# Changing a minibinder against a ferric uptake regulation protein

Target, the ferric uptake regulation protein of a Planctomycetota bacterium: MEKGHNEGPLRHREVAVTFAFDKERHRQGKGSEVEIFEAYLRQKGLKLTVPRRQLLELIFDDHSHFTADQLFDRCRERDVRISKATLYRTLAILTDCKLLSAHDFGGEAKYYEHVFGHEHHDHLVCLACRKIVEFQSPDIEKLQDQAAEELGFAPIHHSLAIFGVCAACAETAEGRKVIEEGQAGPTSVSD

Starting binder, 65 residues: PTQEERDYEGFLEESREVIEDVVEQVQEEYGDEIVEAREDVELHIHRSGGDVDYSMTLRINLTLQ

Modelled complex:
Amino acid sequence: MEKGHNEGPLRHREVAVTFAFDKERHRQGKGSEVEIFEAYLRQKGLKLTVPRRQLLELIFDDHSHFTADQLFDRCRERDVRISKATLYRTLAILTDCKLLSAHDFGGEAKYYEHVFGHEHHDHLVCLACRKIVEFQSPDIEKLQDQAAEELGFAPIHHSLAIFGVCAACAETAEGRKVIEEGQAGPTSVSD
Amino acid sequence: PTQEERDYEGFLEESREVIEDVVEQVQEEYGDEIVEAREDVELHIHRSGGDVDYSMTLRINLTLQ
């Protein structure tokens, strides 16, 4: 039994690509975050591939919080080709090298935000609708630093989240129930 | 090194990355069918008004079976 030699007709294909070098983008260089990430990848024996670079650019172009699923949706909208597996691995690496922070705000998914190159901010979290509001108060920052120093700490960083109910939800029965239950305390047992 | 020299070195580096990515894609798509592959890389340097533009054209000619 002979399979025959592959003597069918030969086909010809040309793959052609033109690449135009963007001097201005290259001169602006790898931002400090790109340099940090690339150095960390190299330490782990990994490369800054095109998909990882594109993902990094998406993350640091936007100052909002995001879940992994939301970021994946943004990748599809922007034609960034990346698998979910690679996206999750890249988020883990970015968190490990401290370019991102991951937060558990009590929901089903972690929220990420970039921290490099931006001012610190704190969070308000609505327990009814899960809305997250960023804020910064110099007076709160000062009080936090004072408290740490009075107890003998040299403060390095902190994270403050205030859980409550946003104004819109406070006008609903659901939101009022959340407020009542949260403010009742251990001695206010519902009958 | 001058800015033009840094630009040119960046151009070469990014061109190599593009070539490697395209070659990998070709291997994934056609690998088992390739009888012959010929690569042709052209580097284009265009000077106009004291500005320099760089581009690269990659052609991969495949014979498949």

The binder's second strand pairs with a target strand, making backbone hydrogen bonds from target Arg11 to Lys23. Its first helix lies across target Val15, Val17, Phe19 and Phe21. Every structure and binding outcome here comes from prediction, and nothing has been measured.

Each design is made from and compared with the incumbent, the best so far. Changes always refer to the binder.

## Design 1

Q: What does V22Q + E33D + N61H do?

A: It is predicted to be tolerated, with no clear gain, so the starting binder stays. In the binder's helix, Gln22 still touches target Val17 and the shorter Asp33 keeps the salt bridge to target Arg11. On its strand, His61 leans more closely on target Glu14.

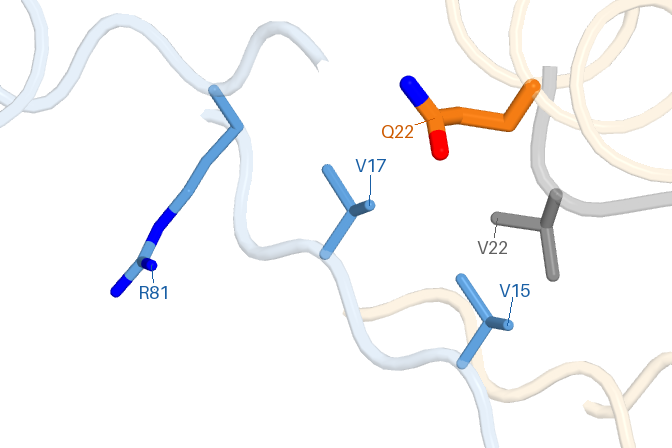
V22Q with target Val15, Val17 and Arg81; close-ups show old side chains gray, new ones orange and target residues blue. Throughout, dashed lines are the polar contacts of just the one model drawn; some don't hold up in repeat predictions, and the text doesn't count them.

## Design 2

Q: How does S15F + I60R fare?

A: It is predicted to bind worse, and no reliable pose emerges. Binder Ser15 only grazes target Phe19 in the incumbent, while binder Ile60 pairs with the backbone of target Val15. A bulky ring or a charge may fit poorly on this nonpolar surface, but either could be responsible.

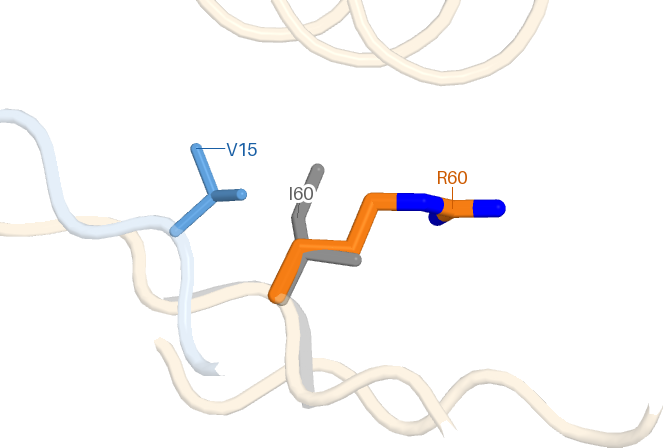
I60R laid onto the earlier pose, beside target Val15.

## Design 3

Q: What follows from N61Q + L62M on the strand?

A: The design scores level with the incumbent, which stays. Binder Gln61 reaches target Glu14 with a new hydrogen bond, to no evident benefit. Binder Met62, nonpolar like leucine, preserves both backbone pairing and packing with target Arg13.

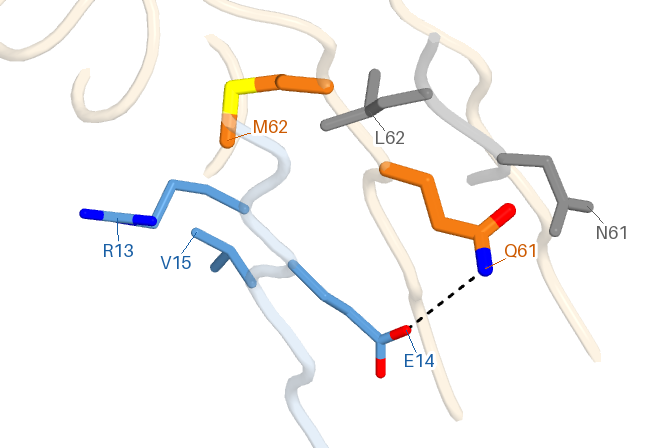
N61Q + L62M with target Arg13, Glu14 and Val15.

## Design 4

Q: What about E14K + I19T + D21F in the helix?

A: This design is predicted to bind better and becomes the incumbent. Binder position 21, previously without a steady contact, now sets a ring among target Ile36, Tyr40, Cys97 and Phe116. Binder Lys14 gives up glutamate's bonds to target Arg25 and His26, but hydrogen-bonds to the backbone of target Lys30 and Gly31. Binder position 19 stays off the interface. Burying the ring and anchoring the lysine are both plausible sources of the gain.

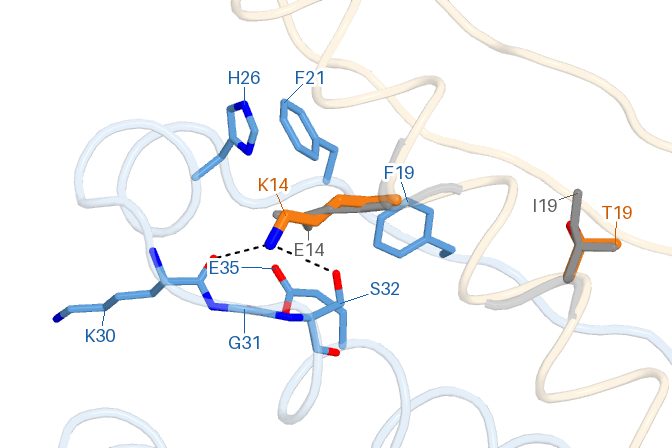
E14K + I19T, with the old binder laid onto the new pose, near target Phe19, Phe21, His26, Lys30 and Gly31.

## Design 5

Q: How does F11Y + D51E + Y54N compare?

A: It is predicted to be severely damaging, and the binder cannot be placed confidently. In the incumbent, binder Phe11 and Tyr54 both rest against target Phe21, and binder Asp51 forms a salt bridge with target Lys23. Losing the ring at 54 is a plausible cause, though not an isolated one.

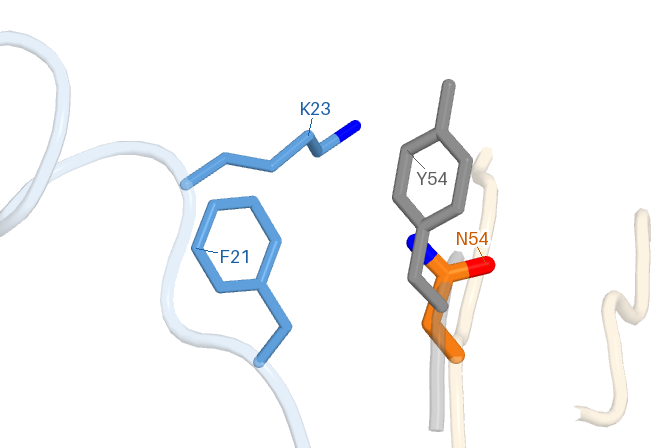
Y54N laid onto the earlier pose, with target Phe21 and Lys23.

## Design 6

Q: What is the effect of D7L + L62M?

A: The pair scores far below the incumbent and yields no trustworthy pose. Leucine cannot replace the salt bridge from binder Asp7, in the helix, to target Arg27. Since L62M was tolerated in design 3, D7L is the likelier cause.

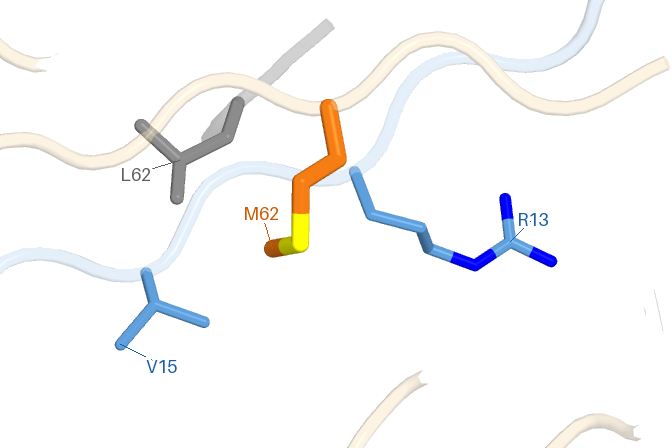
L62M beside target Arg13 and Val15.

## Design 7

Q: Does F11Y + E33Q make a difference?

A: It is expected to have little effect, and the incumbent stays. Binder Tyr11 keeps contact with target Phe21 while losing Phe19. Binder Gln33 turns the salt bridge with target Arg11 into a hydrogen bond. This tolerance of Tyr11 shifts suspicion in design 5 toward D51E and Y54N.

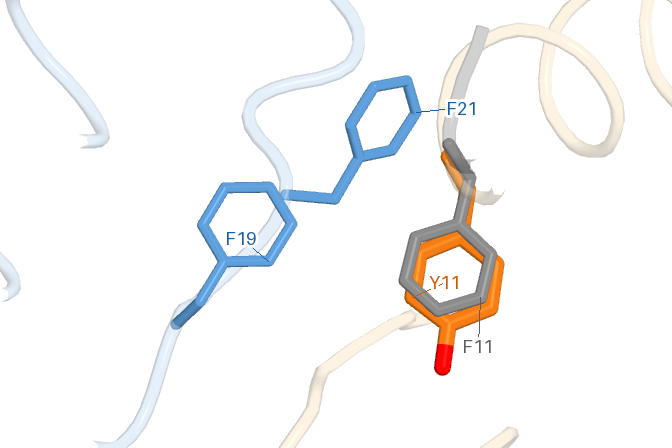
F11Y with target Phe19 and Phe21.

## Design 8

Q: What happens with L62R + L64I near the strand's end?

A: Binding is predicted to be much worse, with no dependable pose. The original leucines pair with and lie against target Arg13 and Arg11, respectively. An arginine at 62 could be repelled by these positive neighbours, although the branched isoleucine may contribute.

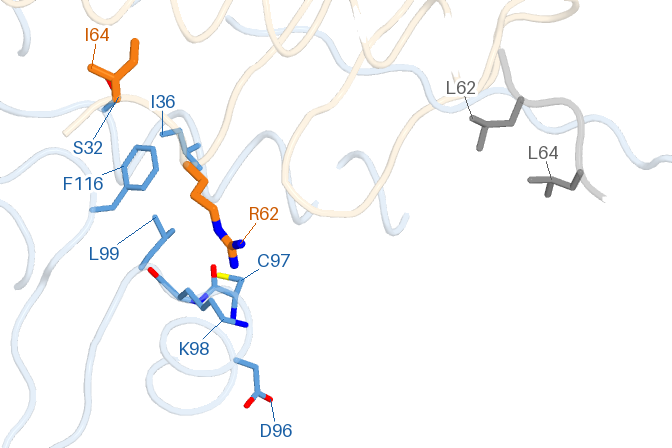
L62R + L64I laid onto the earlier pose, with target residues including Ile36, Cys97, Leu99 and Phe116.

## Design 9

Q: Where does V22T + R59H stand?

A: It scores above the incumbent and replaces it. On the binder's strand, His59 adds a hydrogen bond to target Glu14, which Arg59 merely touches in design 4. In the helix, Thr22 sits more loosely against target Val17 than valine does. The new bond may explain the gain, but the changes are not separated.

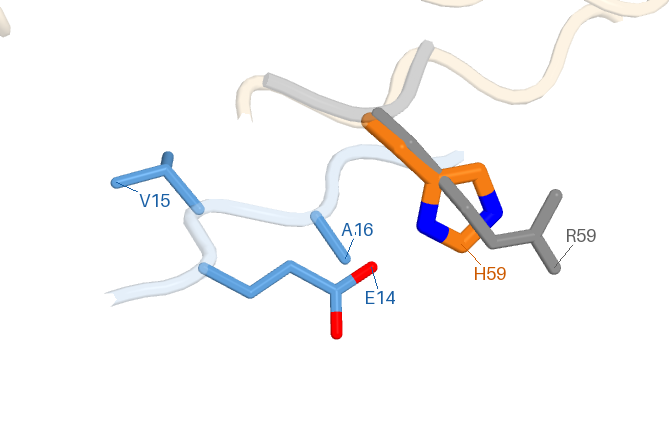
R59H with target Glu14, Val15 and Ala16.

## Design 10

Q: What does G10L + T22V do in the helix?

A: It is expected to hurt. Binder Leu10 presses against target Phe21 and His26, which glycine hardly reaches, and Val22 restores packing with target Val17. However, binder Lys14 loses its bonds to the backbone of target Lys30 and Gly31. The leucine may crowd it, or losing Thr22 may matter.

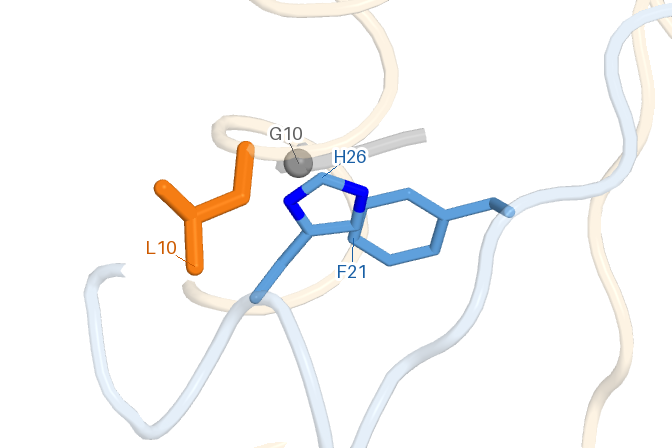
G10L with target Phe21 and His26.

## Design 11

Q: How does P1Q + V18A fare?

A: It is predicted to be advantageous and becomes the incumbent. Binder position 1 has no steady contact either way. Though smaller than valine, binder Ala18 touches target Ile36 as well as Phe19, suggesting that the helix settles closer. Binder Lys14 gains contact with target His26 and Gly31 but loses a salt bridge to Glu35, and binder Thr57 gains a hydrogen bond to target Thr18.

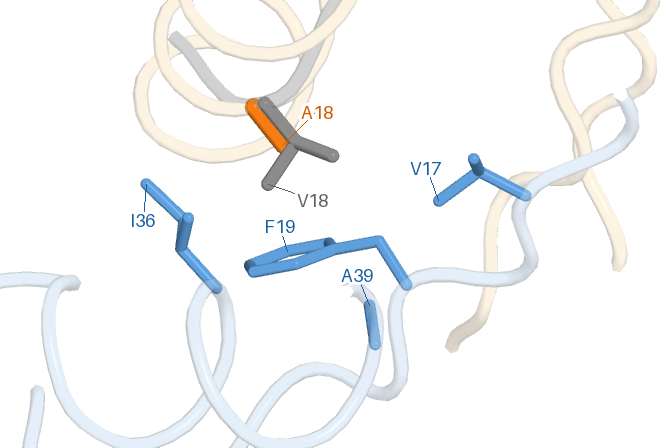
V18A with target Val17, Phe19, Ile36 and Ala39.

## Design 12

Q: What comes of A18I + Y54I + T57V?

A: It is predicted to bind far worse. Binder Ile18 adds contact with target Ser32, but binder Phe21 loses target Tyr40, as though the helix were wedged outward. On the strand, Ile54 keeps its backbone pairing but loses packing with target Phe21 and Lys23, and Val57 cannot hydrogen-bond to target Thr18. All three could contribute.

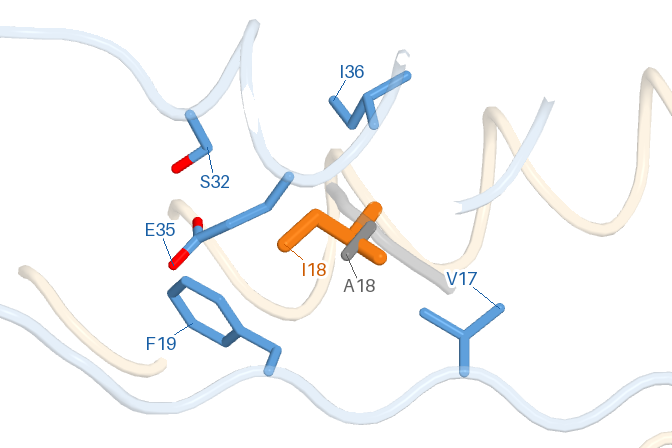
A18I with target Val17, Phe19, Ser32, Glu35 and Ile36.

## Design 13

Q: And T22W + M56T?

A: This pair scores below the incumbent. Binder Trp22 reaches beyond target Val17 to Phe19, Tyr40 and Gln43, while Thr56 keeps the strand paired with target Phe19. Binder Lys14 again loses its bond to target Lys30, along with packing against Phe19 and His26. The large ring may shift the helix, though Thr56 is not cleared.

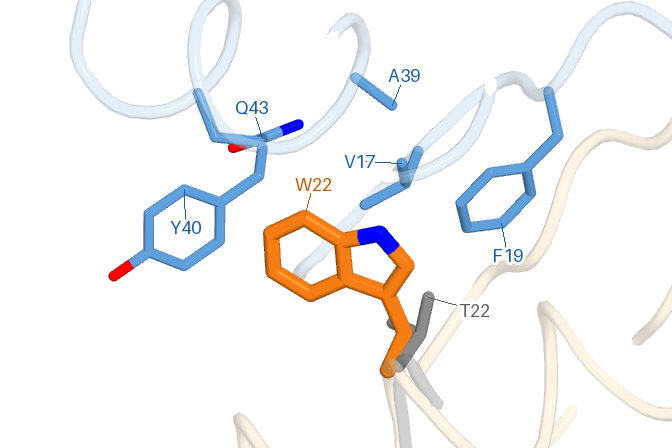
T22W with target Val17, Phe19, Ala39, Tyr40 and Gln43.

## Design 14

Q: What is the result of E28L + E33N + S55D?

A: It is predicted to be tolerated, without displacing the incumbent. The binder's helix loses salt bridges to target Lys98 and Arg11, and Asp55 only skims the target strand. Binder Asp53 gains a salt bridge to target Lys23. The lost bridges may matter little, or the new one may compensate.

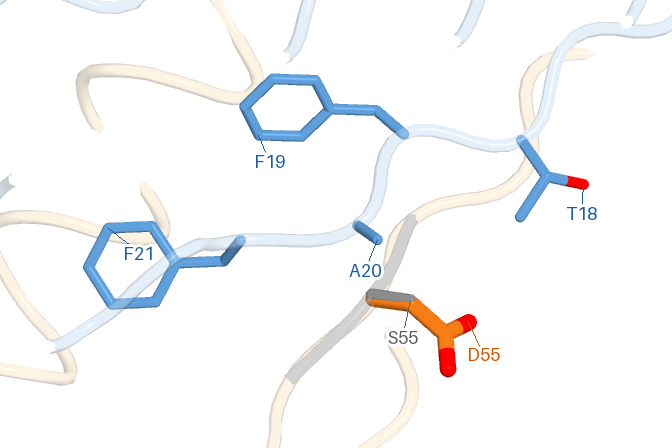
S55D with target Thr18, Phe19, Ala20 and Phe21.

## Design 15

Q: How does F11L + T63K compare?

A: It is expected to hurt greatly. Binder Leu11 still meets target Phe21, but without an aromatic ring, and binder Asp7 and Lys14 lose some packing. On the strand, Lys63 touches target Leu10 and His12 but lacks threonine's hydrogen bond to His12. These modest losses do not fully explain the drop.

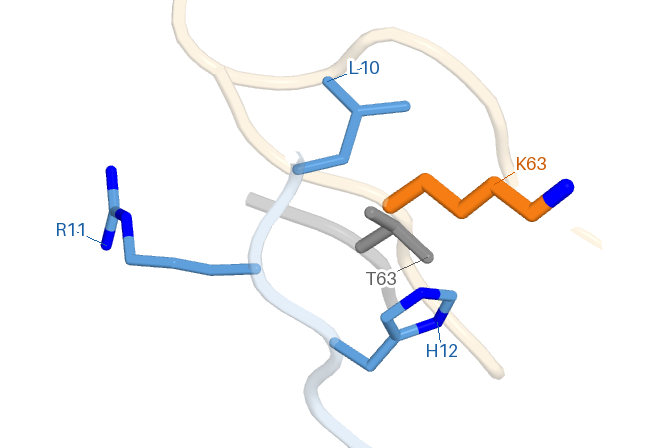
T63K with target Leu10, Arg11 and His12.

## Design 16

Q: What does F21I + L64E bring?

A: The design is predicted to bind worse. Binder Ile21 still touches target Ile36, Leu99 and Phe116 and gains Lys98, but loses Tyr40 and Cys97. Binder Lys14 loses its bond to target Lys30. Binder Glu64 forms salt bridges with target Arg11 and Arg13, which may not repay a less completely filled pocket.

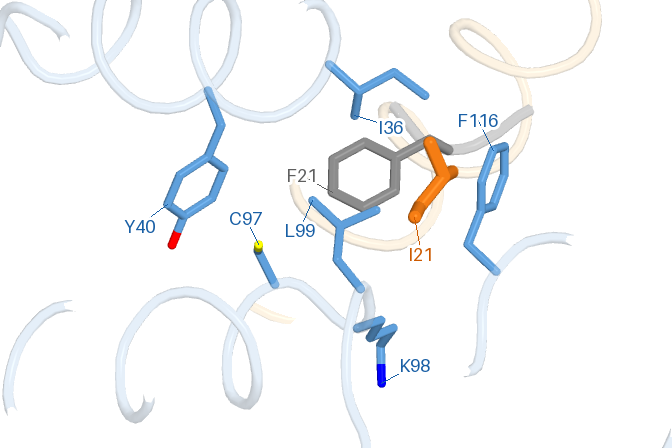
F21I with target Ile36, Tyr40, Cys97, Lys98, Leu99 and Phe116.

## Design 17

Q: What happens when K14E + T22V restores two starting residues?

A: It scores far below the incumbent. Binder Glu14 regains bonds to target Arg25 and His26 but loses the hold on target Lys30 and Gly31. Binder Val22 touches target Val17 just as threonine does. The larger rearrangement points to losing Lys14 as the main cause, although T22V also appears in the weaker design 10.

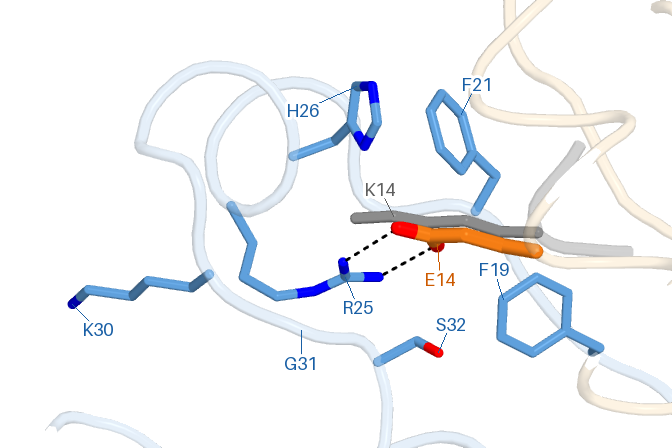
K14E with target Phe19, Phe21, Arg25, His26, Lys30, Gly31 and Ser32.

## The best design

Design 11 is the overall best, predicted to bind far better than the start, with a confidently modelled interface. It carries P1Q + E14K + V18A + I19T + D21F + V22T + R59H.

Its sequence: QTQEERDYEGFLEKSREATEFTVEQVQEEYGDEIVEAREDVELHIHRSGGDVDYSMTLHINLTLQ

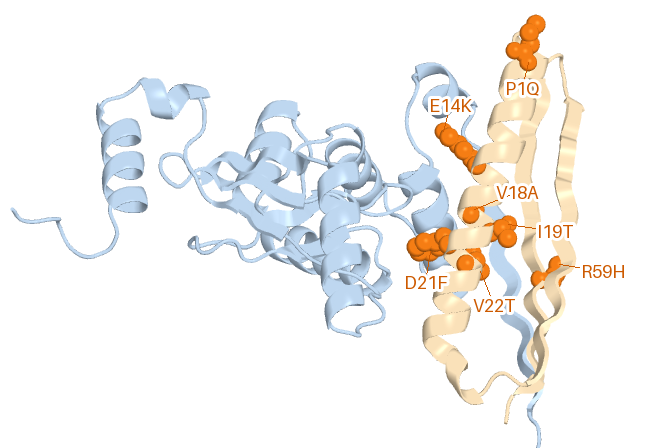
The final complex, with the target pale blue, the binder pale orange and side chains that differ from the start as orange spheres.

## What this target wants

The predictions favor a binder strand paired along the target's from Arg11 to Lys23. It carries an aromatic ring at 54 against target Phe21 and Lys23, nonpolar residues at 60 and 62, and hydrogen-bonding side chains at 57, 59 and 63 for target Thr18, Glu14 and His12.

On the binder's helix, they favor an acid at 7 for target Arg27, an aromatic at 11 for target Phe21, and lysine at 14 reaching the backbone of target Lys30. Alanine suits 18, and phenylalanine at 21 fills the pocket around target Ile36, Tyr40, Cys97 and Phe116. Binder positions 28, 33 and 61 appear forgiving.

The predictions argue against large hydrophobic side chains at binder positions 10, 15, 18 and 22, and positive charges at 60, 62 and 63. Because changes always come in groups, these preferences are inferences, and added contacts alone do not ensure better predicted binding.